A nanobody against a carrier domain-containing protein from Bacillales

The nanobody covered a surface of helices and adjoining loops on its target, a carrier domain-containing protein from Bacillales. Hydrophobic side chains lay there among glutamines and arginines. All structures and binding outcomes described here were computed rather than measured.

Target sequence: MEKLNNRAGQTILRQVIGVISEQLSQSVVLPEDNFIEIGGDSLAAMKIKTELEAQLSTIVSIESIMLAETIGEFANDLEERVQP

Starting nanobody: EVQLVESGGGVVQPGGSLRLSCAASGFTFSEYFMYWYRQAAGIERELIASIPSPRYTSYVDSVKGRFTISRDNSENTMYLQMNSLRAEDTGLYYCAADRVGRRPNYREPVIDYWGQGTLVTVSS

Structure prediction before any mutation:
Amino acid sequence: MEKLNNRAGQTILRQVIGVISEQLSQSVVLPEDNFIEIGGDSLAAMKIKTELEAQLSTIVSIESIMLAETIGEFANDLEERVQP
Amino acid sequence: EVQLVESGGGVVQPGGSLRLSCAASGFTFSEYFMYWYRQAAGIERELIASIPSPRYTSYVDSVKGRFTISRDNSENTMYLQMNSLRAEDTGLYYCAADRVGRRPNYREPVIDYWGQGTLVTVSS
């Protein structure tokens, strides 16, 4: 197993993309994608919030998922909360 | 057939620069997170930089400010510009590809494809 630096390995971004991909049944989700534009809605956001909170032990708001310009920006904001 | 081919390695003096390239084929390049790893003798291969997409990059602290990762999705190529090289940067440099998506465990990268590596030697 390769040694992983959380920041360099993009661990939070990978977790976010994995959960979004699963909930929306999208095989390709990129950091530049907008959640709403790739089929996200408030029900999906609630499920994604619940899963991410379980994985990361931090609070995730539905608004932060729905209103972020890109999935990458949402993940960056989330990373700052997890790794102050 | 998937291929990742690194090039651009060589011998440089401390303070010098090198630019590495990773030419990819056999998969949809834009859908993959791309990474540079390096391996010094007797040490485990270590991640040094990542580029999930052209505008999203990350680095380990030891190379931040000196190395710049980039990718050109239209050319299926990733690059590593290495400036202000130090003796501790000596090693075999690998590109790696990871198709992130509907995987159960995302705590660690799961590399789908590795290159063969290109050697960088920083020596006086």

Numbering is sequential along each chain and follows no antibody scheme. In the binder's CDR1, Phe33 lay against target Leu13, Arg14, Ile17 and Pro31, while Tyr35 hydrogen-bonded to target Arg14. CDR2 met the target around Ala8, Gln10 and Pro31, and CDR3 around Arg14, Ile17 and Ser27. Each variant was made from and compared with the baseline, the best design up to that point.

1. Predicted binding after Arg102Pro was greatly reduced. The original CDR3 arginine had no steady target contact, and the variant could not be placed confidently, so contacts did not explain the loss. Proline may have restricted the loop's shape.

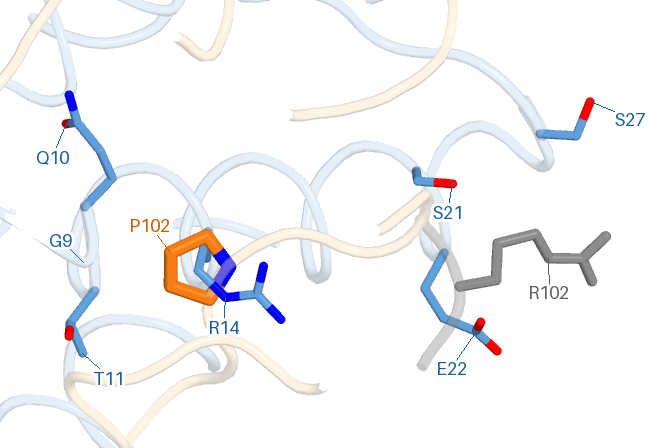
Arg102Pro overlaid on the baseline pose, with the old side chain gray, the new one orange and target residues, including Arg14, Ser21 and Glu22, blue. Only one of the repeated predictions is pictured each time, with dashes for its possible hydrogen bonds; the description keeps to bonds found in a majority of the models.

2. The variant pairing Arg99Phe with Arg102Pro was modelled as about equal in binding, and the baseline stayed. In a shifted pose, binder residue 99 traded its hydrogen bond to the target's Ser27 backbone for a backbone bond with target Arg14, and Pro102 touched target Ser21. Phenylalanine apparently offset the proline's cost.

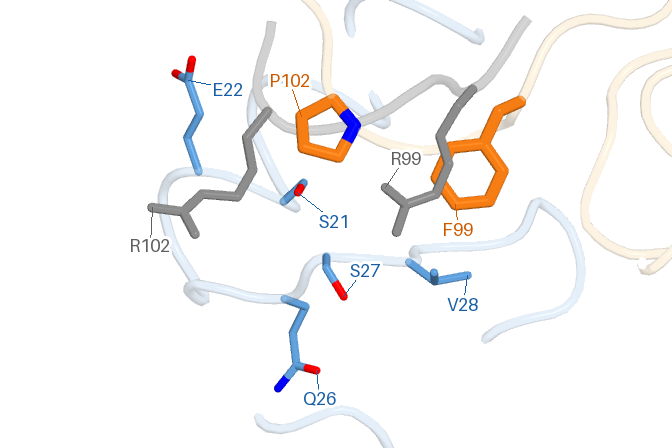
Arg99Phe and Arg102Pro with target Ser21, Ser27 and Val28.

3. The sequence containing Ser58Glu and Tyr106Gln was predicted to bind more tightly and became the baseline. In CDR2, serine's hydrogen bonds to the backbone of target Arg7 and Ala8 gave way to a glutamate salt bridge with that arginine. In CDR3, Gln106 made a backbone hydrogen bond with target Arg14, which tyrosine had only grazed. Either replacement could have supplied the gain.

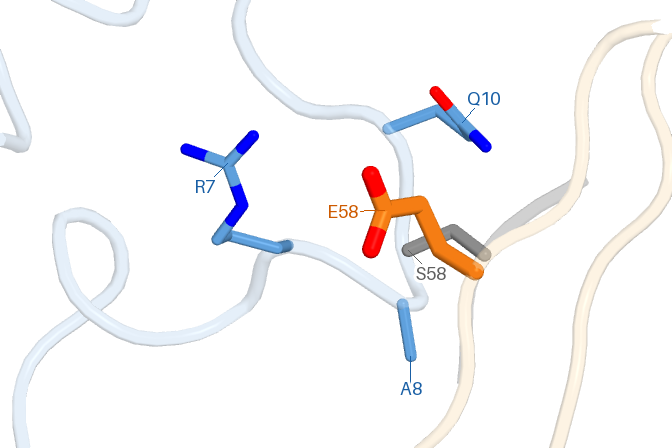
Ser58Glu with target Arg7, Ala8 and Gln10.

4. Swapping in Pro52Asn left a far weaker predicted binder, with no reliable placement. The CDR2 proline had rested on target Gln10 and Leu13, and polar, flexible asparagine probably reproduced neither its packing nor its backbone restraint.

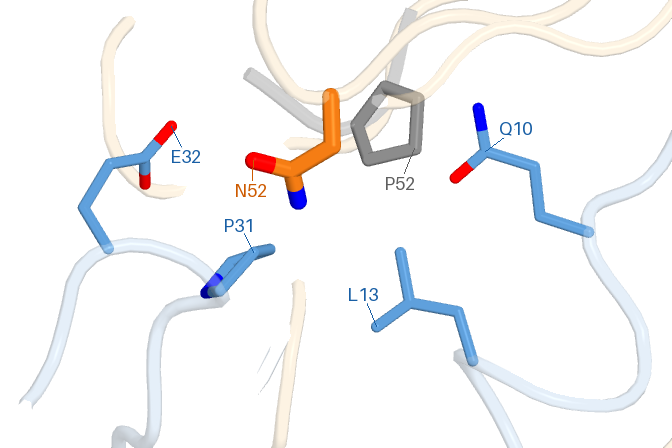
Pro52Asn beside target Gln10, Leu13, Pro31 and Glu32.

5. Computed affinity after Asp98Glu improved, and the replacement was kept. Both CDR3 acids formed a salt bridge with target Arg14, so glutamate's extra methylene may have allowed better geometry. Elsewhere, binder Asn105 gained a hydrogen bond to target Gln15, while binder Glu108 lost its backbone bond to target Arg14.

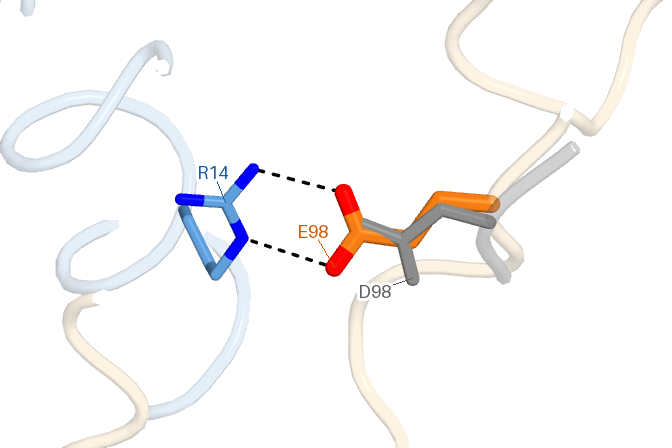
Asp98Glu with target Arg14.

6. Predicted binding after Val100Ile fell sharply. The CDR3 valine had touched target Arg14 and Ile17, whereas isoleucine kept only the latter. Binder Tyr35 also lost its hydrogen bond to that arginine, suggesting that even a little added bulk disturbed the arrangement around it.

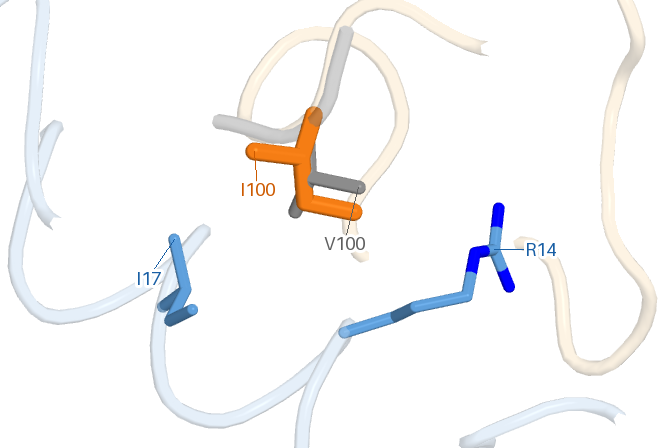
Val100Ile with target Arg14 and Ile17.

7. The Tyr56Met variant was modelled as a stronger binder and became the baseline. This CDR2 position gave up a hydrogen bond to target Thr70, retained target Pro31 and Gly72, and newly reached target Leu13. A flexible, nonpolar chain seemed to suit this patch better than a rigid phenol.

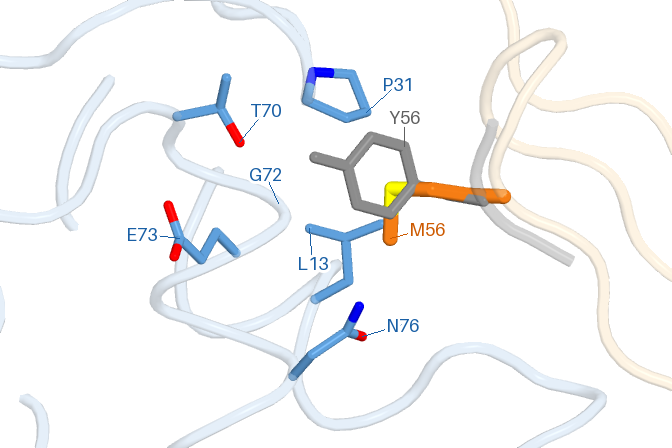
Tyr56Met with target Leu13, Pro31, Thr70 and Gly72.

8. The sequence containing Arg99Asn and Gln106Ile was predicted to bind far more loosely. In CDR3, the shorter Asn99 lost the hydrogen bond to the target's Ser27 backbone, while Ile106 lay against target Arg14 as glutamine had. Lost reach at position 99 was a plausible cause, but neither replacement was tested alone.

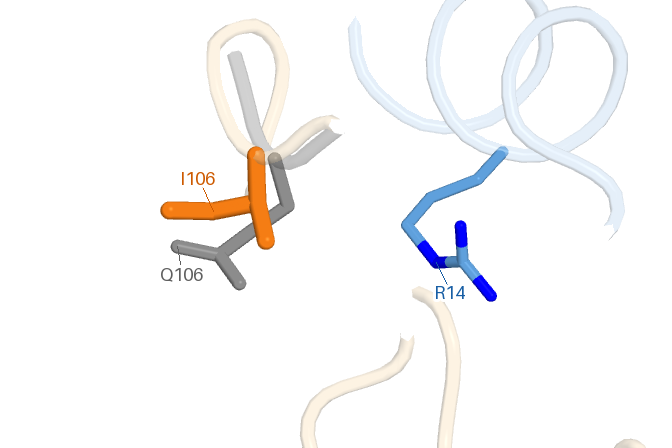
Gln106Ile beside target Arg14.

9. Introducing Glu58Gln and Glu98Tyr gave a much weaker predicted binder whose position was uncertain. The baseline's Glu58 had lain against target Arg7 and Ala8, and its Glu98 had paired with target Arg14. Removing both negative charges probably spoiled the match to these arginines, although the separate costs remained unknown.

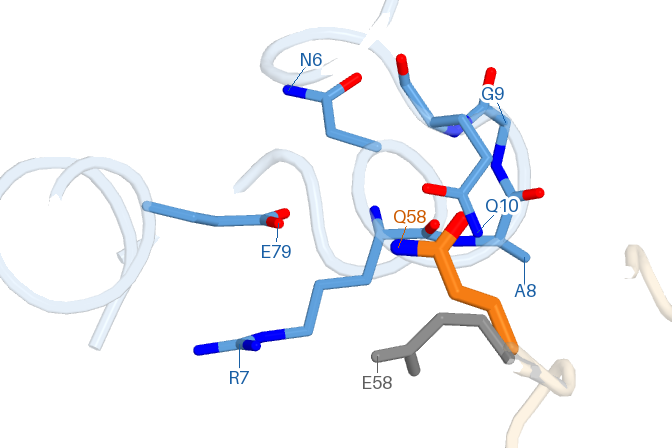
Glu58Gln overlaid on the baseline pose, near target Arg7, Ala8 and Gln10.

10. Computed affinity after Pro52Thr was greatly reduced, and no dependable pose emerged. Threonine is close to proline in size, so size alone seemed insufficient for the fit against target Gln10 and Leu13.

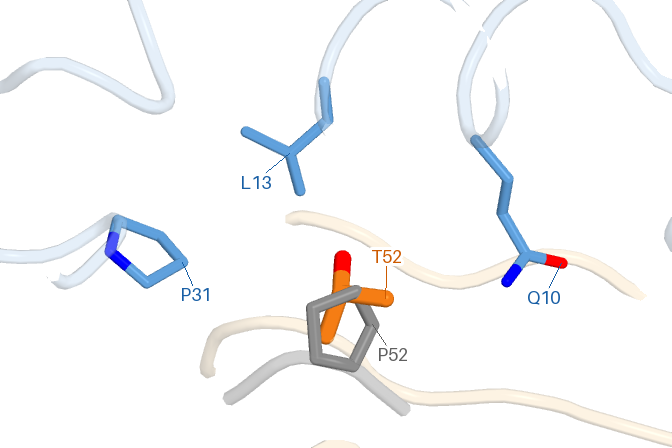
Pro52Thr with target Gln10, Leu13 and Pro31.

11. Predicted binding after Met56Tyr and Arg107Gly dropped steeply. Tyrosine regained target Thr70 but lost target Leu13. In CDR3, Gly107 kept a backbone bond to target Arg14 but released target Thr11, and binder Tyr35 and Arg99 lost their hydrogen bonds. Variant 7 suggested that tyrosine bore part of the cost; glycine's share was unresolved.

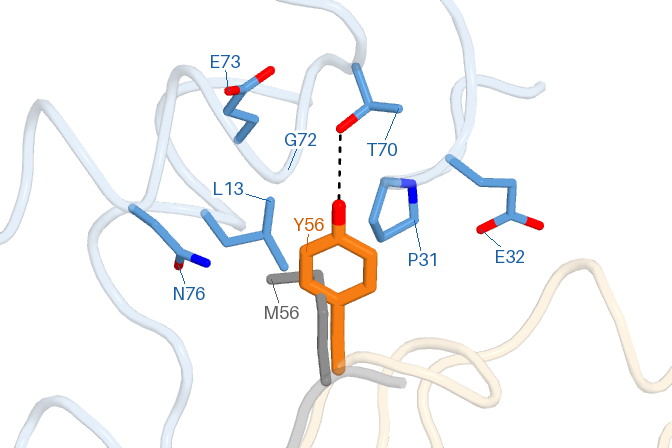
Met56Tyr with target Leu13, Pro31, Thr70 and Gly72.

12. The variant carrying Glu58Ser and Gln106Tyr was modelled as a far weaker binder. Serine hydrogen-bonded to target Gln10 and the Arg7 backbone, and tyrosine made a backbone bond with target Arg14, but binder Tyr35 lost its bond to that arginine. This reversal of variant 3 again favored the glutamate and glutamine together, without separating them.

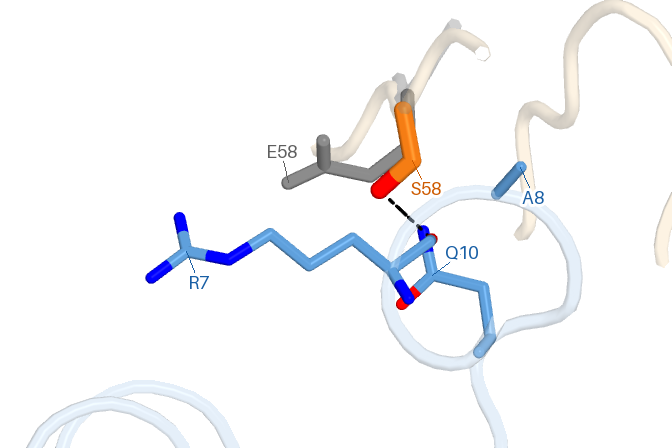
Glu58Ser beside target Arg7, Ala8 and Gln10.

13. The sequence containing Arg103Ala was predicted to bind more loosely. The CDR3 arginine had no steady partner in the baseline, and alanine gained a backbone bond to target Arg14. However, binder Tyr35 and Arg99 lost their hydrogen bonds, pointing to an indirect effect through loop shape.

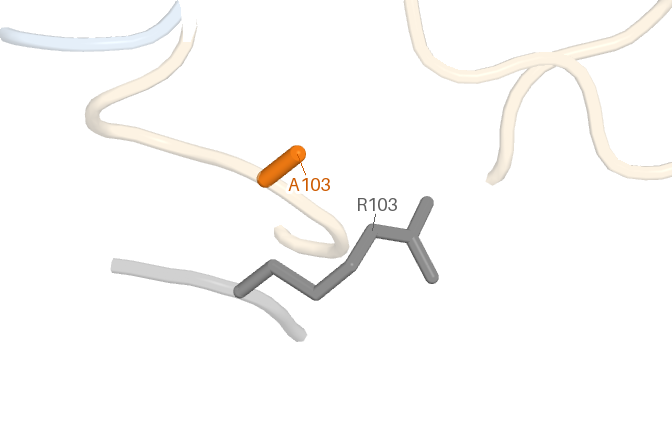
Arg103Ala, with the baseline overlaid on the variant's pose and no target residue near enough to draw.

14. Swapping in Pro52Met left a much weaker predicted binder that could not be positioned reliably. Although nonpolar, methionine did not stand in for proline against target Gln10 and Leu13. Together with asparagine and threonine, it suggested a need for the ring's compact shape or rigidity.

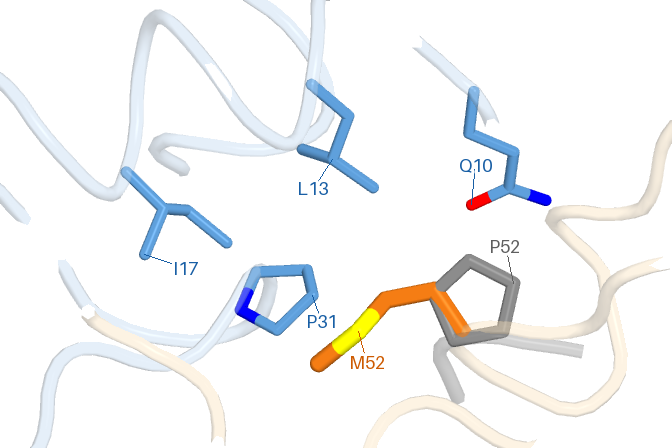
Pro52Met with target Gln10, Leu13, Ile17 and Pro31.

15. Computed affinity after Tyr35Asn was greatly reduced. The short CDR1 asparagine scarcely reached target Arg14, tyrosine's hydrogen-bond partner. The pose shifted, and binder Ser50 left target Ala8 and Gln10 to bond with that arginine instead. Tyrosine's length had probably allowed both sites to be engaged at once.

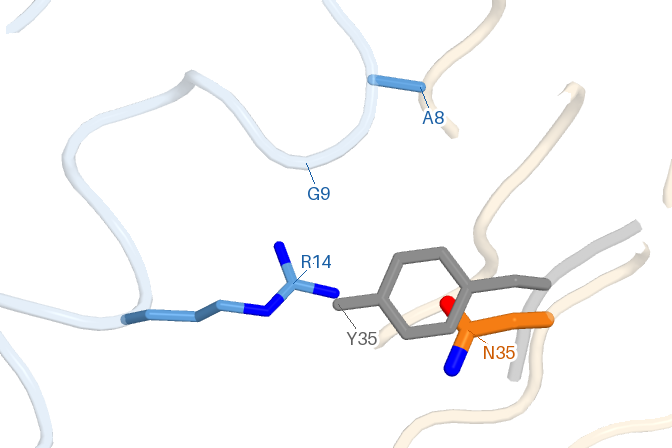
Tyr35Asn with target Ala8, Gly9 and Arg14.

16. Predicted binding after Phe33Leu was reduced. The CDR1 ring had spanned target Gln10, Leu13, Ile17 and Pro31, whereas leucine touched only the glutamine. A new salt bridge between binder Arg107 and target Glu2 apparently did not repay the lost hydrophobic packing.

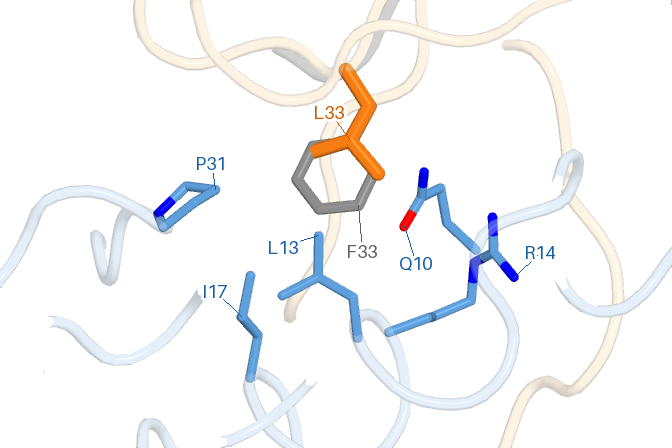
Phe33Leu among target Gln10, Leu13, Arg14, Ile17 and Pro31.

17. The variant combining Pro104Ala and Asn105Asp was modelled as a far weaker binder. In CDR3, alanine met target Arg14 and Gln15 where proline had no steady contact, while aspartate lost asparagine's contact with target Gln55. Binder Tyr35 and Arg99 again lost their hydrogen bonds. Added flexibility, the new charge or both may have rearranged the loop.

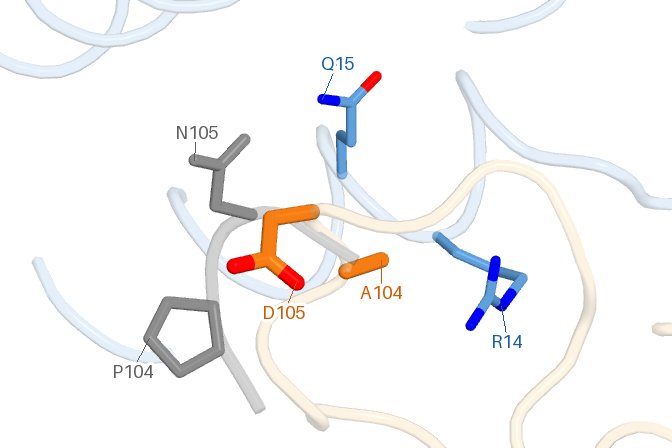
Pro104Ala and Asn105Asp near target Arg14 and Gln15, with the baseline overlaid on the variant's pose.

The best design overall was variant 7, carrying Tyr56Met, Ser58Glu, Asp98Glu and Tyr106Gln. Its predicted binding was far better than that of the starting nanobody, and its interface was modelled with confidence.

Final nanobody: EVQLVESGGGVVQPGGSLRLSCAASGFTFSEYFMYWYRQAAGIERELIASIPSPRMTEYVDSVKGRFTISRDNSENTMYLQMNSLRAEDTGLYYCAAERVGRRPNQREPVIDYWGQGTLVTVSS

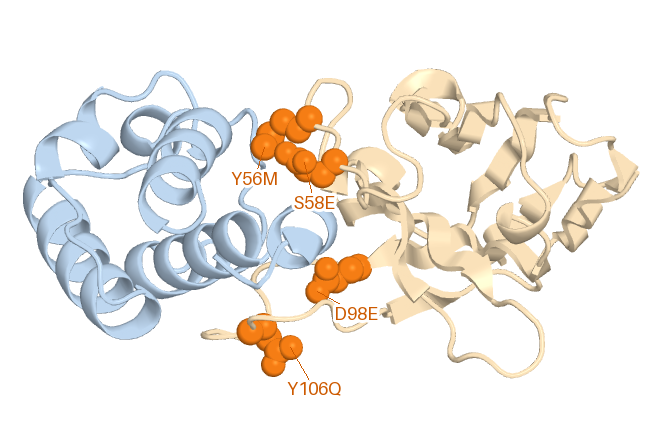
The final complex, with the target pale blue, the binder pale orange and side chains differing from the start as orange spheres.

The predictions favored a binder that surrounded target Arg14, with glutamate at position 98 for a salt bridge, tyrosine at 35 for a far-reaching hydrogen bond and compact valine at 100. Over the hydrophobic patch around target Leu13 and Pro31, they favored the binder's aromatic Phe33, rigid Pro52 and flexible Met56. Binder Glu58 and Gln106 were preferred as a pair, although in the final model the glutamate lay against target Arg7 and Ala8 without its earlier salt bridge.

The predictions argued against replacing binder Pro52, shrinking residue 33 or 35, enlarging residue 100, or removing the acids at 58 and 98 together. They also favored caution in CDR3, where even side chains without steady target contacts mattered. New contacts elsewhere were a poor guide when binder Tyr35 lost its hydrogen bond to target Arg14, since every such variant was predicted to bind more weakly.